Designing a minibinder against the DNA polymerase III epsilon subunit

A tryptophan, with its broad indole ring, is the landmark of this site on the epsilon subunit of Cytophaga DNA polymerase III. The site also includes a phenylalanine, a cluster of acidic side chains and several basic ones. The binder is a helical protein of 72 residues. All structures and binding outcomes here are computational estimates, and none has been measured.

Target sequence: MNFTALDFETANTHKTSICAVGMAIVEDGKVVKTISKLIKPVPDFYSYWNVQIHGITPDMTADAPYFIDVWQELKQYIDYSTLVAHNAAFDVGALRSILTTHEVSFPKTDYFCSCSVSRKVFKEIENHKLSTVCRHIDVPLNHHEAESDAIGAAQIIIKAGERLGANSIEELMAMLKMKLKVF

Starting binder: MIDREEFKRLYKEHREELKEIAKSYVDEDGFDDKYFDKAIEKAPEYMGVTLNLSTEEVFDEVALYYFLYFIR

Predicted structure:
């Protein structure tokens, strides 16, 4: 299995307000690289609820780069890959919004949701929040920390593949009767 | 400024709009009416004193609260 897991934290209700990026690059069913970056949000303000959830404050990101300044580094792990996020509509929506705002072309990638996978594979649990699923599969999580959350999403897919005997994302999707979405 | 009674009134008038905003955060199979209703019930209590927020800002904050607290 080869894929890239992605997690964003946002500063406010604007989809462009990414303030942290976490990534986990998976090769042959193993996390081989992780990325953790603080990002200066656009617009640069923090909603009370966002701070209460993830703990990232204006002071922490005051000297951080803008998303567009790190995009070429991140793009190399997303282009021509398969992208996963837990509740992928959120993270993909944020990525589309920030790239559109900067008039930058979209990466050539397909994506799917690890939350959707977990609902089909791990049915006997209270809900399919990232923390609930990770606890069920014994994956340590520092929830609402972008790198830890990206690793958690990656481990959900790895464990789902192991449980079903899937050797590729294509095989996993076929077994679950799911389709990859085009970015 | 929005208090609890004004929020309830606006919620009834704009339920479908608020629901569509909340749905934009989740995949097709990820929206949960039970948790959405719970978020609406809790939002006035959690907001405390509603200062300097427009009606639209309140709806955006409630939809994001639903997603971040109940779904993610």
């Amino acid at each position: 299995m080869n894929f890239t897991a992605l997690d964003f934290e946002t500063a406010n209700t604007h989809k462009t307000s990414i303030c942290a990026v976490g990534m986990a690059i998976v090769e042959d069913g193993k996390v081989v690289k992780t990325i953790s970056k603080l990002i200066k949000p656009v617009p640069d303000f923090y909603s009370y609820w966002n701070v209460q959830i993830h703990g990232i404050t204006p002071d922490m990101t005051a000297d951080a780069p803008y998303f567009i300044d790190v995009w070429q580094e991140l793009k190399q792990y997303i282009d021509y890959s398969t992208l996963v996020a837990h509740n992928a509509a959120f993270d993909v929506g944020a990525l589309r919004s920030i790239l559109t705002t900067h008039e930058v072309s979209f990466p050539k990638t397909d994506y799917f949701c690890s939350c959707s996978v977990s609902r089909k594979v791990f049915k006997e649990i209270e809900n399919h929040k990232l923390s609930t699923v990770c606890r069920h599969i014994d994956v340590p999580l520092n929830h609402h920390e972008a790198e830890s959350d990206a690793i958690g999403a990656a481990q959900i897919i790895i464990k789902a593949g192991e449980r079903l005997g899937a050797n590729s994302i294509e095989e996993l999707m076929a077994m679950l009767k799911m389709k990859l979405k085009v970015f | 400024m929005i208090d609890r009674e004004e929020f309830k009134r606006l919620y009834k008038e704009h339920r479908e709009e608020l629901k569509e905003i909340a749905k934009s955060y989740v995949d097709e199979d990820g929206f949960d009416d039970k948790y959405f209703d719970k978020a609406i019930e809790k939002a006035p209590e959690y907001m405390g004193v509603t200062l300097n927020l427009s009606t639209e800002e309140v709806f955006d904050e409630v939809a994001l609260y639903y997603f971040l607290y109940f779904i993610r």

Each trial changes the reference, meaning the best binder so far.

Trial 1. Q: What do Asp29Tyr, Gly30Ala and Leu68His do? A: In the binder's loop, Asp29 bonds to target Ser116 and Arg119, and Gly30 grazes Arg119. On helix 3, Leu68 rests against target Asn50 and Ile53. The modelled interface deteriorates, and the reference stays. No reliable pose emerges, but losing a salt bridge and making a hydrophobic contact more polar could both hurt.

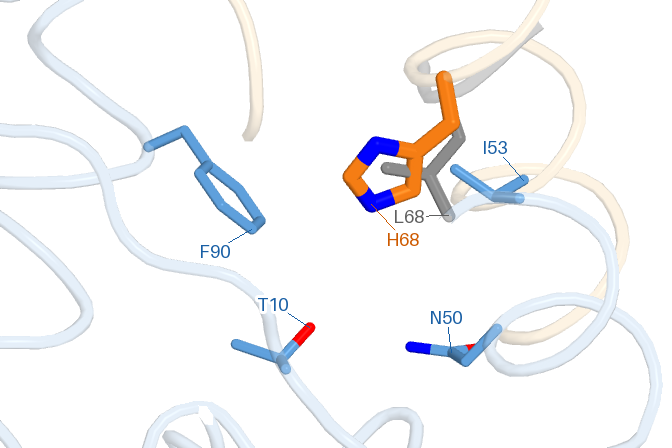
Leu68His near target Asn50, Ile53 and Phe90, with the old side chain gray, the new one orange and target residues blue. Dashes in these pictures mark polar contacts in a single prediction; the description keeps to bonds found in a majority of the models.

Trial 2. Q: How do Asp27Leu, Asp29Gln and Tyr69Leu fare? A: Loop residue Asp27 touches target Cys113 and hydrogen-bonds to the Ala89 backbone. Asp29 pairs with target Arg119, and Tyr69, on helix 3, bonds through its backbone to target Lys129. The variant underperforms badly in silico and is dropped. Its placement is uncertain, though removing two acids beside a basic patch is a plausible cause.

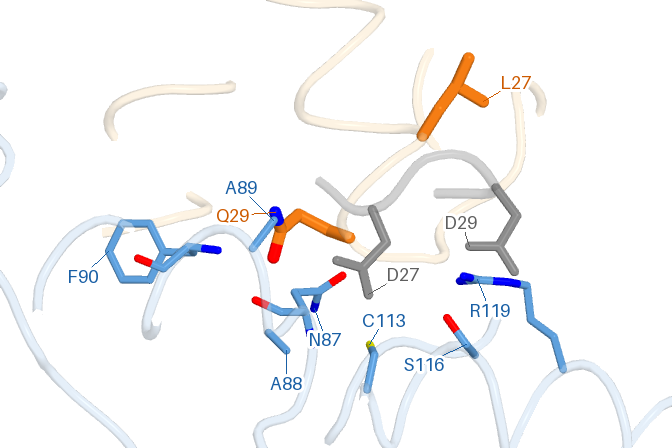
Asp27Leu and Asp29Gln, laid onto the earlier pose, near target Ala89, Cys113, Ser116 and Arg119.

Trial 3. Q: What follows from Ser24Asn and Arg72Thr? A: Ser24, on helix 1, brushes target Lys15. The binder's terminal Arg72 forms salt bridges with target Asp7, Glu9 and Asp91. The modelled interface deteriorates, so neither change is kept. There is no trustworthy pose, but a short, neutral threonine presumably cannot satisfy the acidic cluster.

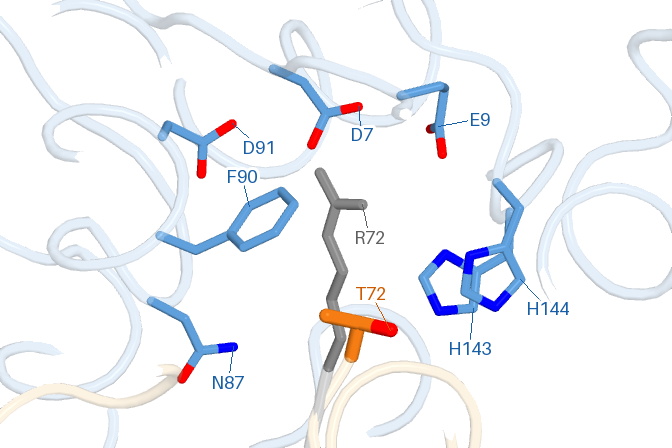
Arg72Thr near target Asp7, Glu9 and Asp91.

Trial 4. Q: What about Tyr11Ala and Tyr46Leu? A: Tyr11, on helix 1, has no lasting target contact, while Tyr46, on helix 2, lies against target Trp49. The pair outperforms in silico and becomes the reference. Leu46 still meets the indole, and binder Met47 loses touch with it. These contacts do not explain the gain.

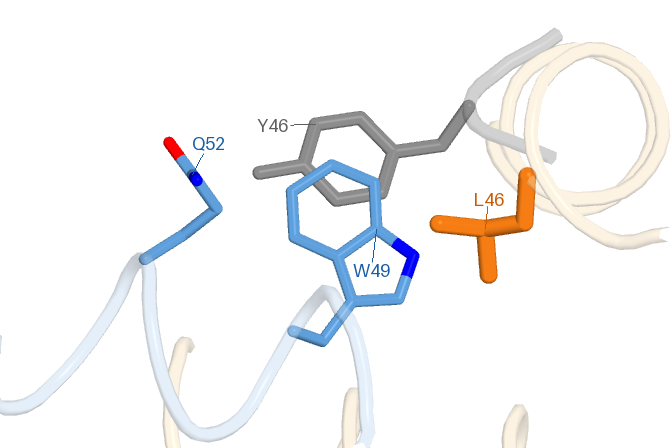
Tyr46Leu beside target Trp49 and Gln52.

Trial 5. Q: Where do Tyr25Asp, Leu46Phe and Ile71Val lead? A: Tyr25, on helix 1, leans on target Phe90, and Leu46 on target Trp49. Ile71, on helix 3, skims target Asn87 and Lys129. The variant underperforms in silico and is set aside. Asp25 gains a salt bridge to target Lys15, Val71 a backbone bond to Asn87, and Phe46 stays on Trp49, while binder Arg72 loses target Phe90 and Asp91. The new bonds may not repay the loss of a ring beside Phe90.

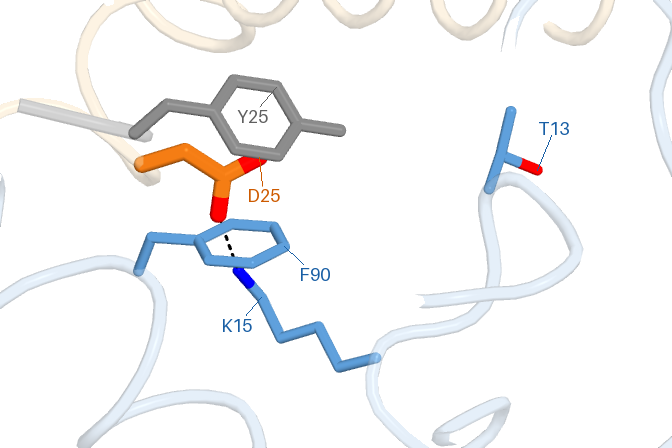
Tyr25Asp near target Thr13, Lys15 and Phe90.

Trial 6. Q: What comes of Ile71Met and Arg72Phe? A: Ile71 has only faint contacts, while Arg72 engages the target's acidic cluster. The modelled interface deteriorates, and the reference holds. Met71 makes a backbone bond to target Asn87, and Phe72 nestles against target His86, Leu130, His143, His144 and Asp149. The salt bridges are gone, suggesting that packing cannot replace positive charge here.

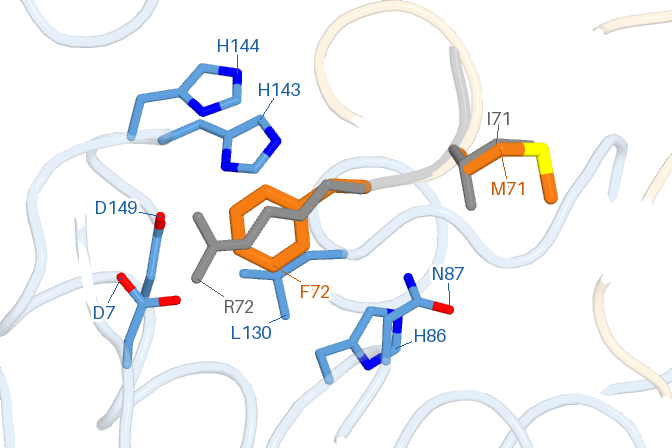
Arg72Phe and Ile71Met near target Asp7, His86, Asn87, His143 and His144.

Trial 7. Q: How does the binder respond to Gly30Pro and Leu64Ala? A: Gly30 lies at the edge of target Arg119, and Leu64, on helix 3, covers target Thr13. The modelled interface deteriorates sharply, and both are discarded. No dependable pose is found. Proline may distort the loop, and alanine may leave a gap over Thr13.

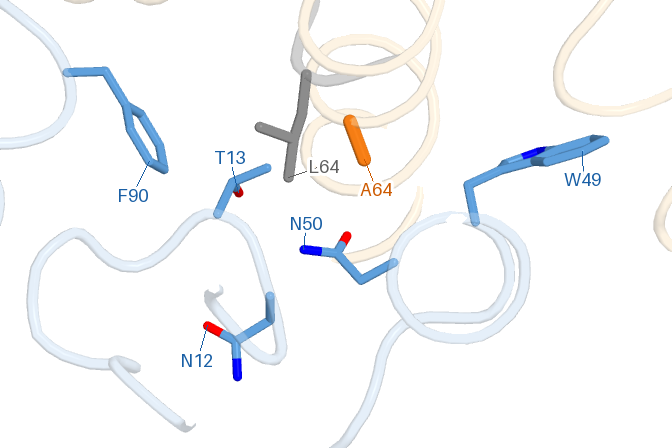
Leu64Ala near target Asn12, Thr13 and Phe90.

Trial 8. Q: What happens with Asp33Glu, Asp60Lys and Tyr65Phe? A: Asp33, on helix 2, makes no consistent target contact. On helix 3, Asp60 touches target Thr13 and Tyr65 touches target Trp49. The modelled interface improves, and all three carry forward. The partners stay the same, so the reason is unclear, although phenylalanine may suit the indole by having no hydroxyl to bury.

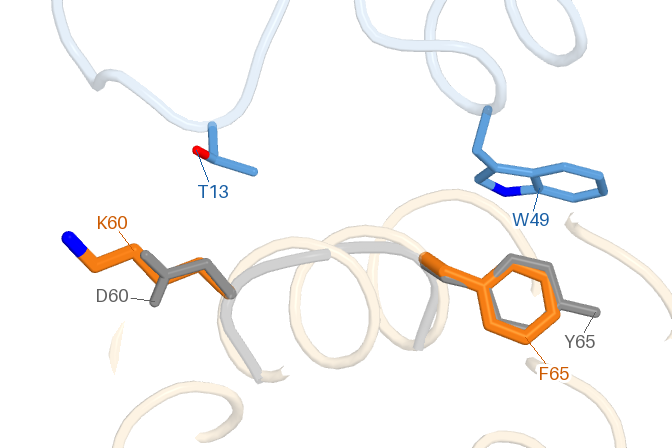
Asp60Lys and Tyr65Phe with target Thr13 and Trp49.

Trial 9. Q: What do Gly30Phe and Tyr35Lys bring? A: Gly30 grazes target Arg119, and Tyr35, on helix 2, grazes target Glu126 and Asn127. This pair underperforms in silico and is left behind. Phe30 adds no real packing, Lys35 only brushes Asn127, and binder Asp27 loses a hydrogen bond to target Ser116. The loop may need glycine's flexibility.

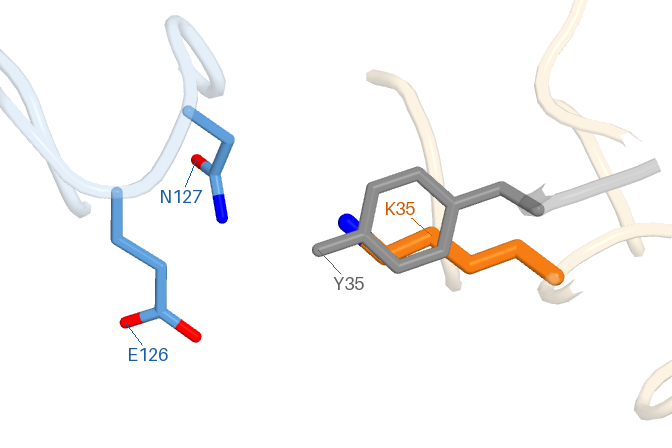
Tyr35Lys near target Glu126 and Asn127.

Trial 10. Q: How do Tyr69Met and Ile71Arg play out? A: Tyr69 rests on target Ile53 and bonds through its backbone to Lys129, while Ile71 hardly reaches the target. The modelled interface deteriorates, leaving the reference in place. Met69 keeps the backbone bond but moves to target Trp49, which binder Leu46 loses. Arg71 gains a backbone bond to target Asn87 yet sits near Arg119, where like charges probably repel.

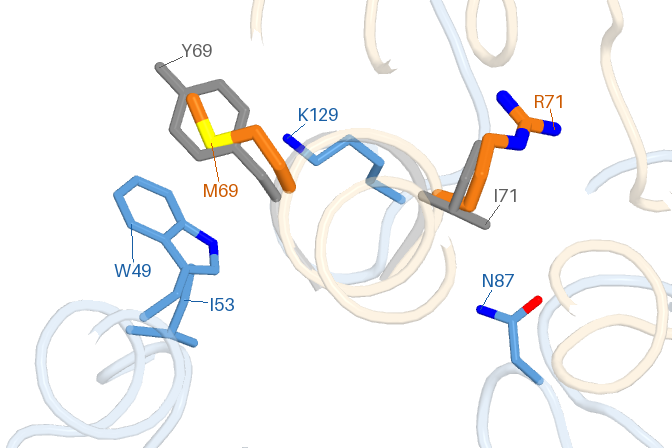
Tyr69Met and Ile71Arg near target Trp49, Ile53, Asn87 and Lys129.

Trial 11. Q: What is the effect of Asp27Glu and Thr50Tyr? A: Asp27 currently touches target Cys113 and Ser116, and Thr50, on helix 2, has no stable target partner. The variant outperforms in silico and takes over as the reference. Glu27 keeps Cys113 and trades Ser116 for the Ala89 backbone and a salt bridge with target Lys181. Binder Asp29 regains its bridge to target Arg119, and Tyr50 skims target Trp49. Better charge pairing along the loop may be responsible.

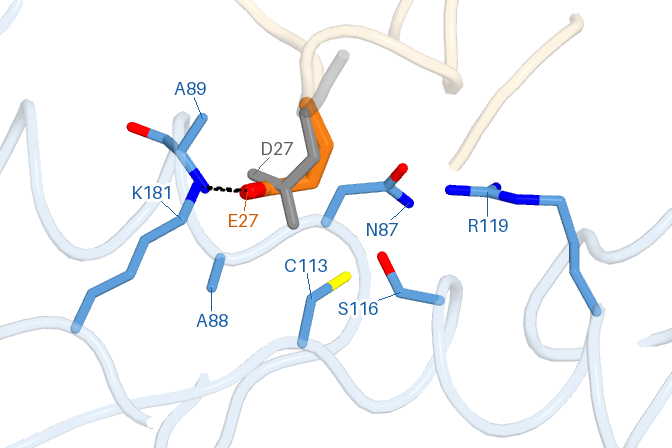
Asp27Glu near target Ala89, Cys113, Ser116, Arg119 and Lys181.

Trial 12. Q: What results from Leu46Phe, Lys60Arg and Leu68Met? A: These positions touch target Trp49, Thr13 and Ile53, respectively. The modelled interface improves, giving a new reference. Phe46 and Arg60 keep the same partners, while Met68 spans target Trp49, Asn50 and Ile53. Flexible methionine may fit this surface more fully, though its contribution is not isolated.

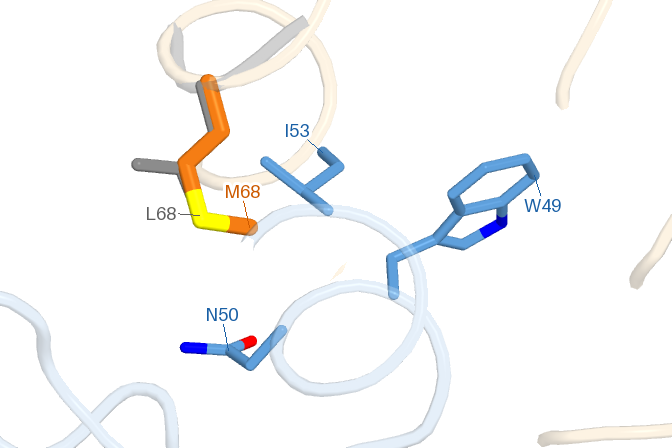
Leu68Met with target Trp49, Asn50 and Ile53.

Trial 13. Q: What do Glu27Asp and Arg72Lys do? A: Glu27 pairs with target Lys181, and Arg72 with the acidic cluster. The modelled interface is essentially unchanged, and the reference stays. Asp27 makes the same contacts as glutamate. Lys72 retains target Asp7 and Glu9, loses Asp91 and Phe90, and picks up His144. Charge seems to matter more than exact shape at both positions.

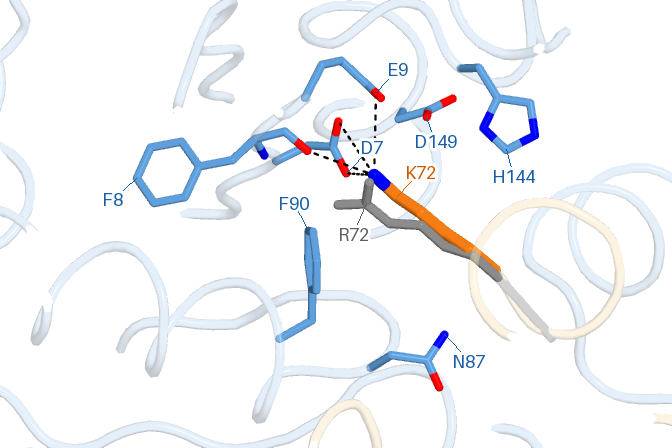
Arg72Lys near target Asp7, Glu9, Phe90 and His144.

Trial 14. Q: How do Glu61Leu, Leu64Ser and Phe67Tyr fare? A: On helix 3, Glu61 hydrogen-bonds to target Ser47 and joins Leu64 on Thr13, while Phe67 lies against target Asn87 and Phe90. The variant underperforms by a wide margin in silico and is dropped. Ser64 and Tyr67 keep their partners, but the Ser47 bond disappears, and binder Met68 slips off target Trp49 and Asn50. Helix 3 probably sits less snugly.

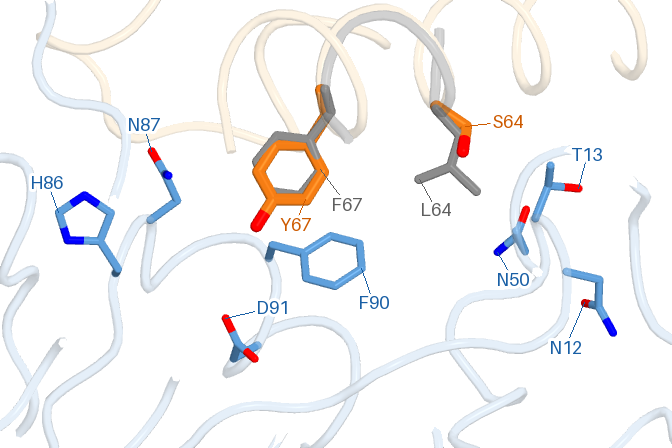
Phe67Tyr and Leu64Ser near target Thr13, Asn87 and Phe90.

Trial 15. Q: What about Tyr25Phe and Phe65Tyr? A: Tyr25 contacts target Phe90, and Phe65 contacts target Trp49. The modelled interface deteriorates, so neither is adopted. Both rings hold their partners, but binder Met68 and Tyr69 lose Trp49. A hydroxyl at position 65 may disturb that packing, consistent with trial 8, although Tyr25Phe could also contribute.

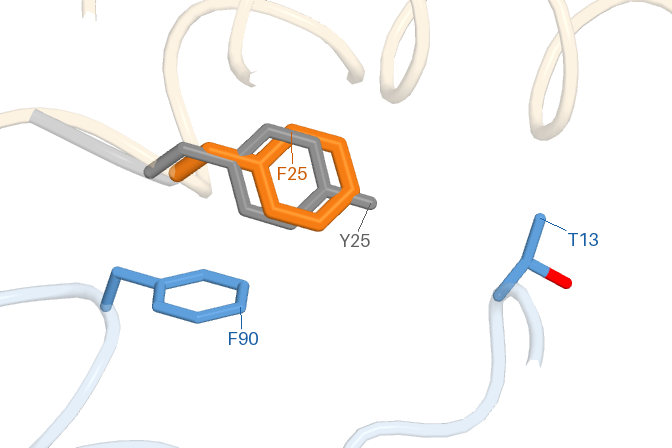
Tyr25Phe near target Thr13 and Phe90.

Trial 16. Q: Where do Ala43Val and Arg60Lys lead? A: Ala43, on helix 2, has no persistent target contact, and Arg60 touches target Thr13. The pair outperforms in silico and becomes the reference. Lys60 stays on Thr13, and Val43 gains no partner. Binder Glu28 forms a salt bridge with target Lys181, which may help, but the link to these changes is unclear.

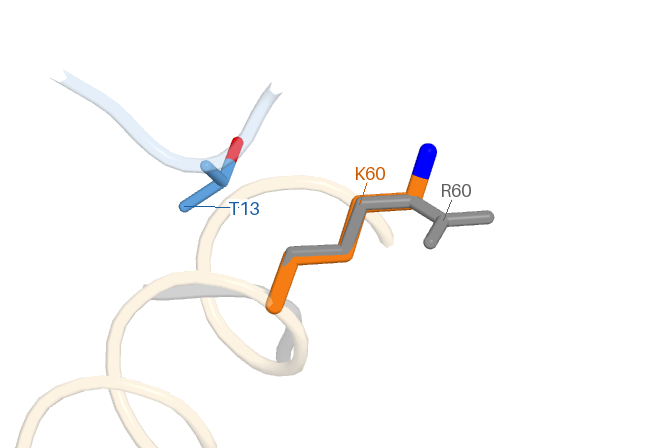
Arg60Lys beside target Thr13.

Trial 17. Q: What follows from Asp29Glu and Val49Leu? A: Asp29 bonds to target Ser116 and Arg119, and binder Val49, on helix 2, rests on target Tyr48. The modelled interface deteriorates greatly, and the reference stands. Leu49 keeps Tyr48, and Glu29 keeps Arg119 but loses Ser116. Binder Tyr25 also loses its backbone bond to target Phe90, Glu28 its bridge to Lys181, and Met68 its contact with Trp49. Either larger side chain might push the binder out of alignment.

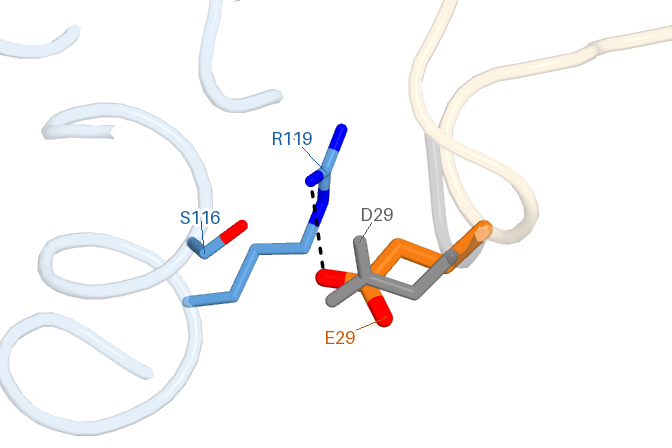
Asp29Glu with target Ser116 and Arg119.

The best design is the one from trial 16. It far outperforms the start in silico, and its interface is predicted with confidence.

Final binder: MIDREEFKRLAKEHREELKEIAKSYVEEDGFDEKYFDKAIEKVPEFMGVYLNLSTEEVFKEVALFYFMYFIR

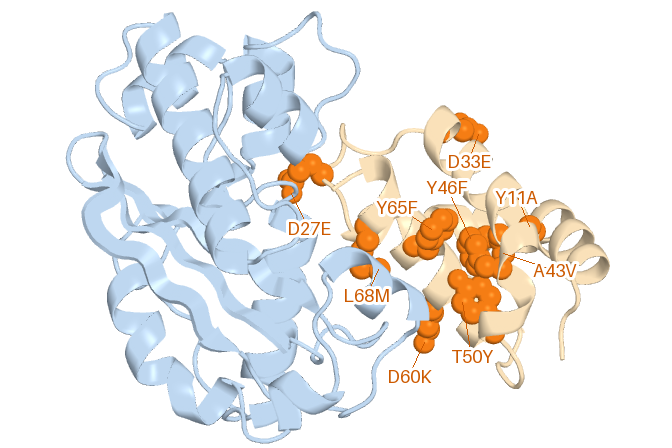
The final complex, with the target pale blue, the binder pale orange and side chains that differ from the start as orange spheres.

What does this target want? Because the changes come in groups, advice on single positions is inference. The predictions favor a positive side chain at binder position 72, arginine or lysine, facing target Asp7 and Glu9. They also favor an acidic loop, with Asp or Glu at 27 and Glu28 near target Lys181, Asp29 against Ser116 and Arg119, and glycine at 30.

Around target Trp49 and Ile53, they favor hydrophobic packing from binder Phe46, Phe65, Met68 and Tyr69. Binder Tyr25 and Phe67 meet target Phe90, Val49 meets Tyr48, and Lys60, Glu61 and Leu64 cover Thr13, with Glu61 also bonding to Ser47.

The predictions argue against neutralizing binder position 72 or the loop acids, lengthening Asp29, replacing Gly30, shrinking Leu64, or placing a positive charge at 71 near target Arg119.